# Substitutions in an antibody Fv against a Planctomycetota pyrophosphokinase

The target is 2-amino-4-hydroxy-6-hydroxymethyldihydropteridine pyrophosphokinase from Planctomycetota: MADAYVGLGSNVGDRAALLRRAIGLLARSQGVEVAAVSAFIETEPVGGPAGQPMYLNAVVHLRVAISPHELLDRLLGIEAELGRVRGERWGPRTIDLDLLLYDSLVLRTASLTLPHPRMHERRFVLGPLAEIAPQAVHPTTGRTVAELLSELRG

The starting Fv is: VH: QVQLVESGGGVVQPGRSLRLSCAASGFTFSDYFMHWVRQAPGKGLEWVAIIFLSGIFKYYADSVKGRFTISRDNSKNTLHLQMNSLRAEDTAIYYCARDSYNQAGSSGTFIFDVWGQGTTVTVSS VL: QSVLTQPPSVSEAPRQRVTISCSGSSSNFGGLYINWYQQFPGKAPKLLIYYDNSRPSGVSDRFSGSKSGTSASLAISGLQSEDEAYYYCAAFFSFPTPVVFGGGTKLTVL

The two are predicted to dock like this:
């Protein structure tokens, strides 16, 4: 089993229900176990188009028996299952699931970069992640999540 | 050299089946999401199907759902499209397309950065 | 019928500038990234512009993309006879139809 950390975010519809549904789908996925879930926090959008609504963000700790690319497929499959806005066929994406860490793996493939290349800059990631895994190590910086979060407060 | 080569097109009667293949070379095939896109004679581009990295997750345009099956064999660097119950409106050039999707990239959008030259399917009585 | 609307054709004289529009009917068009593809008759499409305004390596700086409100534009400056082709915009939408193409625009160089 490997330790994986996934960021969740939603800014449309019933955001908390979408996050809970995503976590439920993860918990029922073969080869995936949900070990911890952070509090849900409300944050301002970072990146993407201007004028976006407020996000609800969380991080989950997973124990997984599947590869990083298999996990990426599962995350995008969950986004696809939950991504429809009721009543609008061509609606925006309703939920994002981002793979942040997979053990101490440093990986750069066409579809996936680990650690996530911007997680160390993002309070909406580091805050919830520090809540559930403050001692987890970001393998390319050698810093713990708690250390990375403390550097953002400066 | 990055390359996609489609094969398996032909002329068939309505209700028959065809299987298209796409051979990939010059890149790590298993790292890319793959698609089929078609173009009817004198018409625009129409997305047909996507298959994810492991081959488990698959999604289809409404016009082909239930009749077409996308698959991949990562050990042989091949993508396939099984087309059953063919109709006249399935007549098109079928393109294999590589998707440069990266989760950590900007917004996770799908971008077709490599295309094959296409294989022609004609469905006529 | 496409949710991305393009004019069926545009034309302009050599060495001039032309723009090709791509309009969305969805209220979320501003939140989409628009890609552009060039297609010569009998040939496969080729990626021309991605993420609204980025050019792949090997694409001339005569091609540029922009997006504002509910419309995106492909601009071609210094028109050449070799630019005569079909041009398609495309966007990523939510599943089950993740990629949608515009209807295409035929560019004629007069």
């Amino acid at each position: 089993m490997a330790d994986a950390y996934v960021g969740l975010g939603s800014n449309v519809g019933d955001r908390a229900a979408l996050l809970r549904r995503a976590i439920g789908l993860l918990a029922r996925s073969q080869g995936v176990e949900v070990a911890a879930v952070s509090a849900f926090i409300e944050t301002e959008p970072v990146g993407g188009p201007a004028g976006q609504p407020m996000y609800l963000n969380a991080v989950v700790h997973l124990r997984v028996a599947i590869s990083p690319h298999e996990l990426l497929d599962r995350l995008l499959g969950i986004e696809a299952e939950l991504g429809r806005v009721r009543g609008e066929r061509w609606g925006p994406r309703t939920i994002d699931l981002d793979l942040l860490l997979y053990d101490s793996l440093v990986l750069r493939t066409a579809s996936l970069t680990l650690p996530h290349p911007r997680m160390h800059e993002r309070r909406f990631v580091l805050g919830p992640l520090a809540e559930i895994a403050p001692q987890a190590v970001h393998p390319t910086t050698g810093r713990t999540v708690a250390e990375l979060l403390s550097e953002l407060r400066g | 050299q990055v390359q996609l080569v489609e094969s398996g097109g032909g002329v068939v009667q309505p209700g028959r089946s065809l299987r298209l293949s796409c051979a990939a070379s010059g890149f790590t095939f298993s790292d890319y999401f793959m698609h089929w896109v078609r173009q009817a004679p004198g018409k625009g581009l129409e997305w047909v199907a996507i298959i994810f990295l492991s081959g488990i997750f698959k999604y289809y345009a409404d016009s082909v759902k239930g009749r077409f099956t996308i698959s991949r064999d990562n050990s042989k660097n091949t993508l396939h499209l099984q087309m059953n119950s063919l109709r006249a409106e399935d007549t098109a050039i079928y393109y294999c397309a590589r998707d440069s999707y990266n989760q950590a990239g900007s917004s996770g959008t799908f971008i077709f950065d490599v295309w094959g030259q296409g294989t022609t399917v004609t469905v006529s009585s | 019928q496409s949710v991305l609307t393009q004019p069926p054709s545009v034309s302009e004289a050599p060495r001039q500038r032309v723009t090709i529009s791509c309009s969305g009917s969805s209220s979320n068009f501003g939140g989409l990234y628009i890609n552009w593809y060039q297609q010569f008759p009998g040939k496969a499409p080729k990626l021309l512009i991605y993420y609204d305004n980025s050019r792949p390596s090997g694409v001339s700086d005569r091609f540029s993309g922009s997006k504002s409100g509910t419309s995106a534009s492909l601009a071609i400056s210094g028109l050449q006879s070799e630019d005569e082709a079909y041009y398609y915009c495309a966007a990523f939408f939510s599943f089950p139809t993740p990629v949608v193409f515009g209807g295409g625009t035929k560019l004629t160089v007069l």

HC and LC mark the antibody's heavy and light chain residues, numbered sequentially along each chain. Residues without either label belong to the target.

The site spans a helix bearing Asp73 and Leu76, a loop around Trp90, and the stretch from Thr109 to Arg118. Initially, CDR-H2 lies against the helix, CDR-H1 and CDR-H3 meet the region around Ser111, and the light chain surrounds Trp90. All structures and outcomes here come from computation, not experiment. Each design is built on the running best and compared with it.

## HC Y32S + HC G55A

This design is predicted to bind more weakly. The HC Tyr32 ring rests on Ala110, which the short serine hardly reaches, and HC Asn102 loses its contacts with Ala110 and Ser111. HC position 55 only grazes Asp73 either way, so the missing ring is the likelier cause.

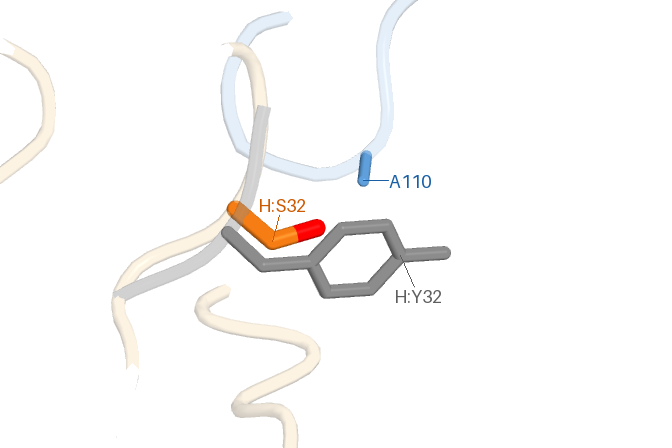
HC Y32S beside Ala110, with the old side chain gray, the new one orange and target residues blue. Dashes in these pictures mark polar contacts in a single prediction; the discussion ignores those that don't recur across predictions.

## HC S54G + HC F57L

Predicted binding is much weaker, and no reliable pose emerges. HC Ser54 hydrogen-bonds to Asp73 through both backbone and side chain, while HC Phe57 covers Asp73, Arg74 and Gly77. Glycine lacks the hydroxyl and adds flexibility, which may loosen the loop, though the leucine could also contribute.

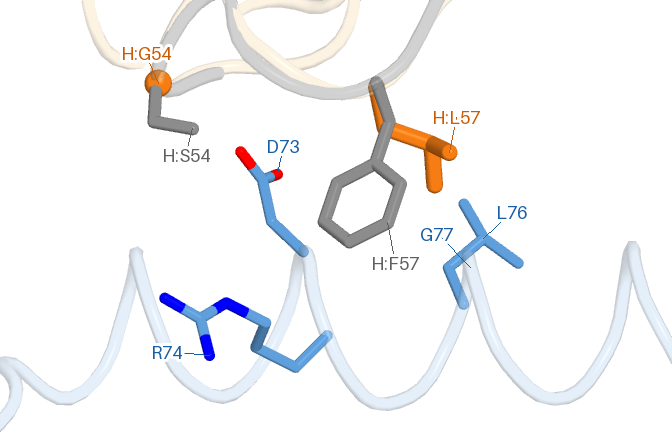
HC S54G + HC F57L laid onto the earlier pose, near Asp73, Arg74, Leu76 and Gly77.

## HC Q103Y + LC V100Y

These two tyrosines are predicted to bind much more weakly. Replacing HC Gln103 extends the packing to Leu75, Leu76, Leu97 and Leu112, and moves a hydrogen bond from the Leu99 backbone to that of Leu97. LC Tyr100, however, only skims Trp90, where valine sat snugly. Either ring may be too bulky, despite the extra hydrophobic contact.

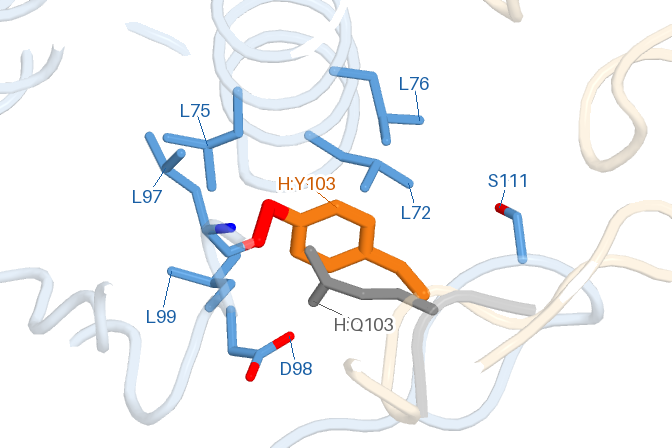
HC Q103Y among Leu72, Leu75, Leu76, Leu97, Asp98, Leu99 and Ser111.

## HC N102S + LC G30V + LC S94Y

The model predicts much weaker binding for this trio. HC Ser102 loses the asparagine's hydrogen bond to the Ala110 backbone and its packing on Ser111. LC Tyr94 reaches Gly83, Arg89 and Arg93 and still bonds to Gly91, while LC position 30 stays marginal. The lost contacts may matter, but no substitution is isolated.

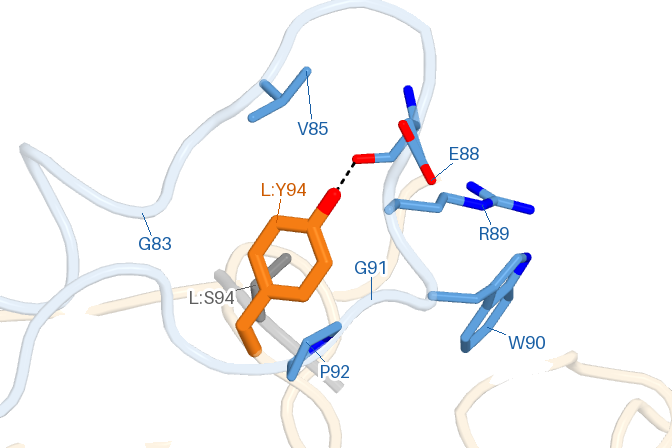
LC S94Y near Gly83 and the target's Glu88 to Pro92 segment.

## HC N102L + LC G31R

This pair is expected to bind more weakly. HC Leu102 packs against Leu76 and Ser111 but cannot make the amide's hydrogen bond to Ala110. LC Arg31 adds a salt bridge to Glu88, where glycine offered almost no contact. The pose shifts and HC Phe52 leaves Asp73, so the new contacts may come at the expense of the overall fit.

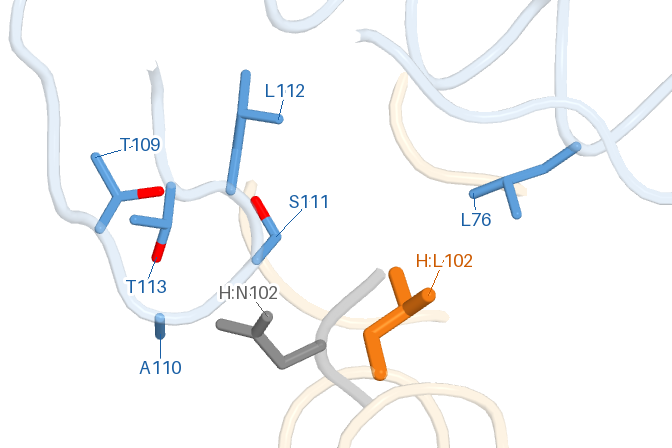
HC N102L beside Leu76 and Thr109 to Thr113.

## HC L53R + HC Y101K

Here the prediction is far weaker binding, with no dependable pose. HC Leu53 lies against His69 and Asp73, and HC Tyr101 lightly brushes Leu76, Ala110 and Ser111. Long, charged side chains plausibly suit this partly hydrophobic surface poorly, even with Asp73 nearby.

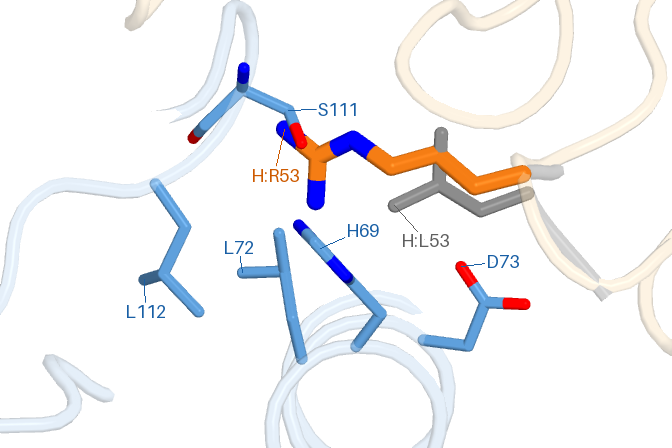
HC L53R laid onto the earlier pose, near His69, Leu72, Asp73, Ser111 and Leu112.

## HC G105S + LC N28Y + LC F95N

This design is predicted to bind more tightly and becomes the running best. LC position 28 trades Pro92 for Trp90, a natural partner for an aromatic ring. LC position 95 leaves Ala80 to pack on Arg84 and hydrogen-bond to the Glu88 backbone, suggesting that an amide suits this polar edge. HC position 105 remains peripheral, so the light chain probably supplies the gain.

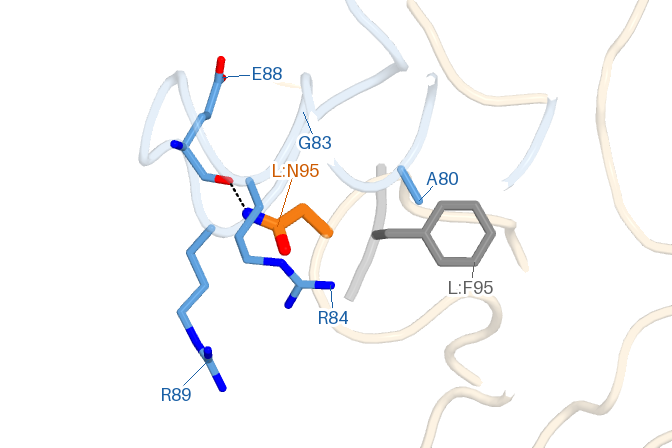
LC F95N with Ala80, Gly83, Arg84, Glu88 and Arg89.

## HC A104D + HC S106P

Binding is predicted to be much weaker. HC Asp104 stays on Pro117 but exchanges the alanine's backbone hydrogen bond to Arg118 for a salt bridge. HC Pro106 loses the serine's faint contact with Arg118, and LC Asn95 slips off Arg84. Desolvating the carboxylate or stiffening CDR-H3 may cost more than the charge pair returns.

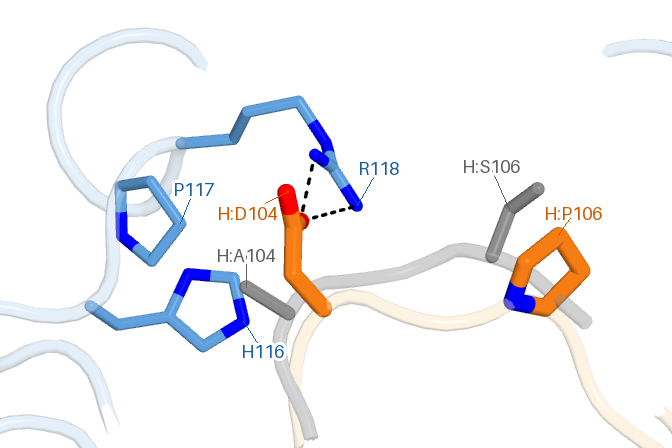
HC A104D + HC S106P beside His116, Pro117 and Arg118.

## HC S54P + HC F57L

The pair is modelled as binding far more weakly, without a trustworthy pose. Proline has neither the hydroxyl nor the backbone NH that HC Ser54 can offer Asp73. That fits a need for hydrogen-bond donors here, but both serine replacements come with HC F57L, so the effects remain entangled.

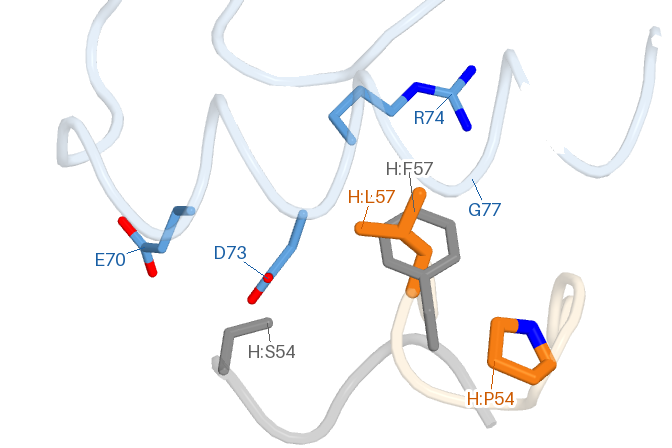
HC S54P + HC F57L near Glu70, Asp73, Arg74 and Gly77.

## HC I56S + HC D99S

Two serines give tighter predicted binding and are carried forward. Neither original residue contacts the target steadily, and HC Ser99 only grazes Ser111. The effect looks indirect, perhaps through CDR-H3 resettling: HC Ser100 now meets Ala110, and HC Tyr101 packs on Leu72 and hydrogen-bonds to Ser111 through its backbone. Meanwhile, HC Asn102 releases Ala110, and HC Gln103 leaves Leu72 and Asp98.

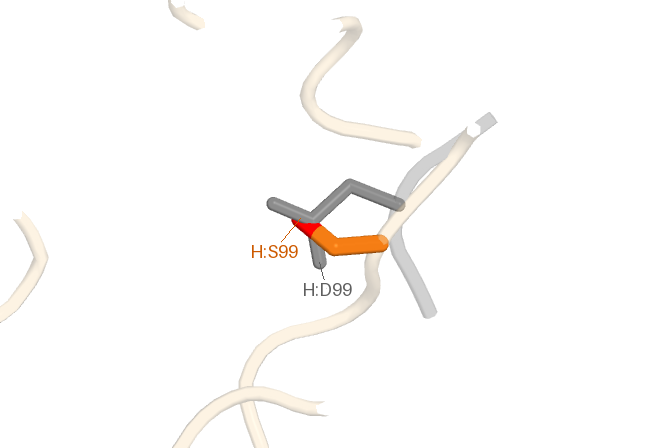
HC D99S, with no target residue close enough to draw.

## HC F57P + LC L32I

This combination is expected to bind more tightly and takes over as the running best. HC Pro57 keeps only Asp73 of the phenylalanine's partners, so that ring is dispensable in this setting. LC position 32 has no steady contact before or after. HC Ser30 gains a backbone hydrogen bond to His69. Proline may favor a useful CDR-H2 shape, though the contacts alone do not establish that.

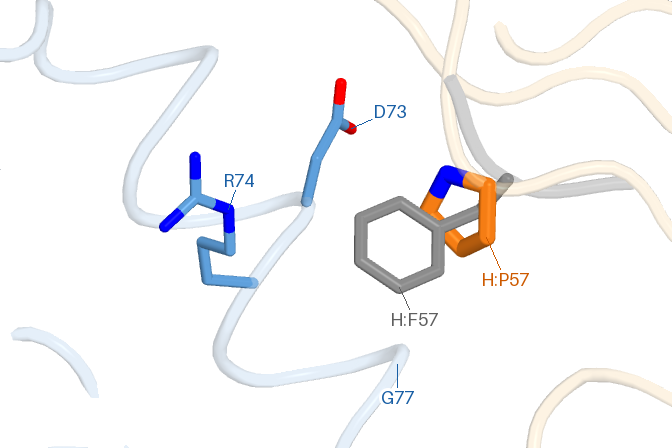
HC F57P beside Asp73, Arg74 and Gly77.

## HC F52K + HC S105Y

Predicted binding becomes much weaker. HC Phe52 packs on Asp73 and Leu76, whereas lysine keeps only Asp73 and forms no salt bridge. The HC Ser30 bond to His69 also disappears. HC position 105 is clear of the target either way, pointing to the lost hydrophobic cover on Leu76.

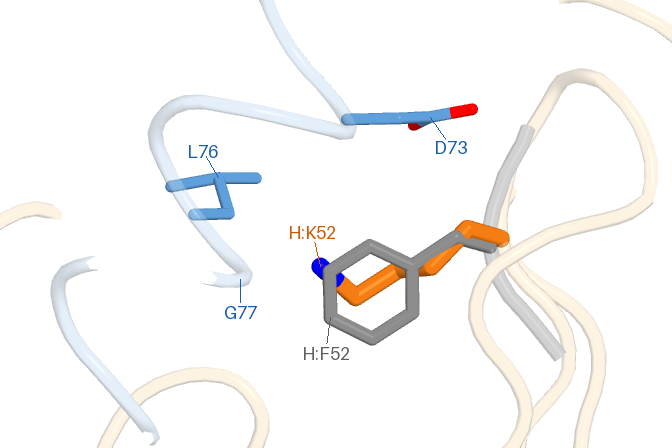
HC F52K with Asp73, Leu76 and Gly77.

## LC S27N + LC F93Y

This design is predicted to bind about as tightly, so the running best stands. LC Tyr93 lies against Trp90 as phenylalanine does. LC Asn27 gives up a faint touch on Pro92, and LC Asn95 loses the hydrogen bond it has by now formed with Glu79, apparently at little net cost.

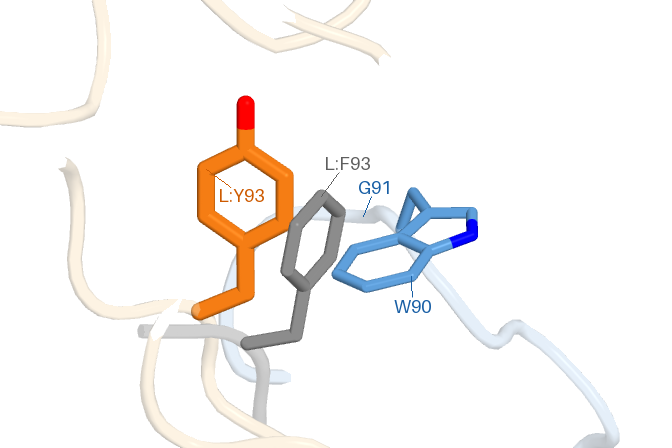
LC F93Y beside Trp90 and Gly91.

## HC F52H + HC L53F + LC N95G

Much weaker binding is predicted, and the pose is uncertain. Histidine makes the HC residue facing Leu76 more polar, phenylalanine adds bulk where HC Leu53 fits against His69, Asp73 and Ser111, and glycine removes the LC amide that bonds to Glu79. Since that bond seems expendable, CDR-H2 is the stronger suspect.

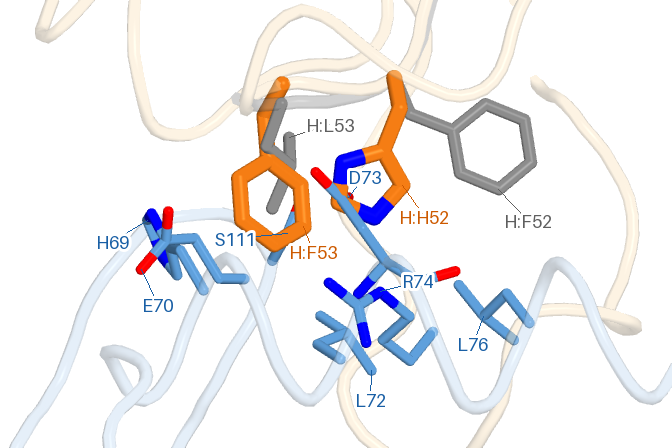
HC F52H + HC L53F laid onto the earlier pose, near His69, Asp73, Leu76 and Ser111.

## HC S30T + LC F93L

Predicted binding is essentially unchanged, and neither substitution is kept. HC Thr30 preserves the bond to His69, understandably, since it comes from the backbone. LC Leu93 still packs on Trp90, suggesting that hydrophobic bulk suffices without a ring.

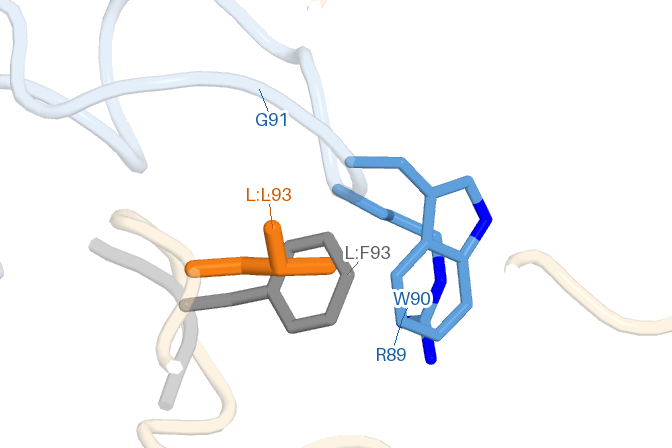
LC F93L with Arg89, Trp90 and Gly91.

## HC F52K + HC L53D + HC Y59D

These three charges are predicted to bind far more weakly, leaving no credible pose. They replace side chains that pack along the helix from His69 to Ala80. HC Asp53 would also sit beside Asp73, so repulsion probably compounds the lost packing.

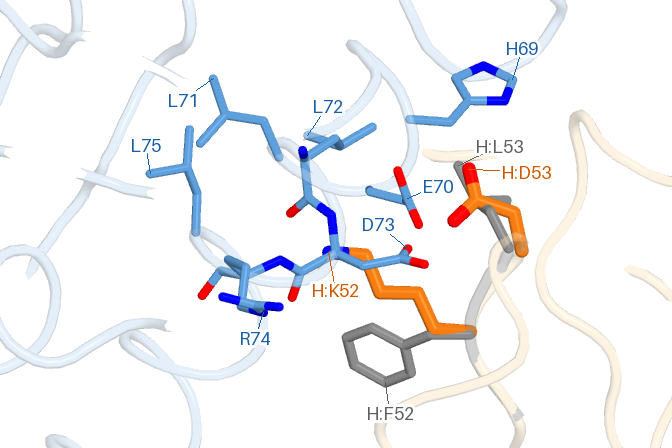
HC F52K + HC L53D laid onto the earlier pose, beside His69 to Leu75.

## The overall best design

The best design carries HC I56S + HC F57P + HC D99S + HC G105S + LC N28Y + LC L32I + LC F95N. It is predicted to bind much more tightly than the start, with a confidently modelled interface.

Its sequence is: VH: QVQLVESGGGVVQPGRSLRLSCAASGFTFSDYFMHWVRQAPGKGLEWVAIIFLSGSPKYYADSVKGRFTISRDNSKNTLHLQMNSLRAEDTAIYYCARSSYNQASSSGTFIFDVWGQGTTVTVSS VL: QSVLTQPPSVSEAPRQRVTISCSGSSSYFGGIYINWYQQFPGKAPKLLIYYDNSRPSGVSDRFSGSKSGTSASLAISGLQSEDEAYYYCAAFFSNPTPVVFGGGTKLTVL

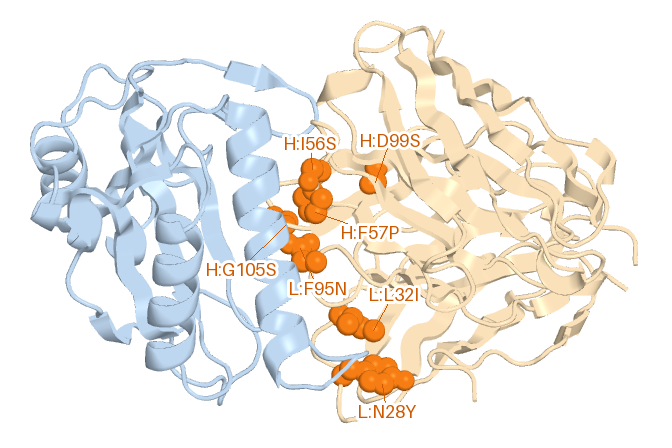
The final complex, with the target pale blue, the binder pale orange and side chains that differ from the start as orange spheres.

## What this target wants

Along the Asp73 and Leu76 helix, the predictions favor hydrophobic HC Phe52 and HC Leu53, a hydrogen-bonding HC Ser54, and proline at HC position 57. Around Ala110 and Ser111, they favor the rings of HC Tyr32 and HC Tyr101, with small, neutral HC Ser99 nearby and HC Asn102, HC Gln103 and HC Ala104 retained.

Trp90 is best served by a hydrophobic surround of LC Val3, LC Tyr28, LC Val100 and phenylalanine, tyrosine or leucine at LC position 93. Polar LC Asn95 suits the neighboring edge.

The predictions argue against charges at HC positions 52 and 53, glycine or proline at HC position 54, and adding bulk or salt bridges at the expense of existing fit. Because every design combines substitutions, these preferences for individual positions remain inferences.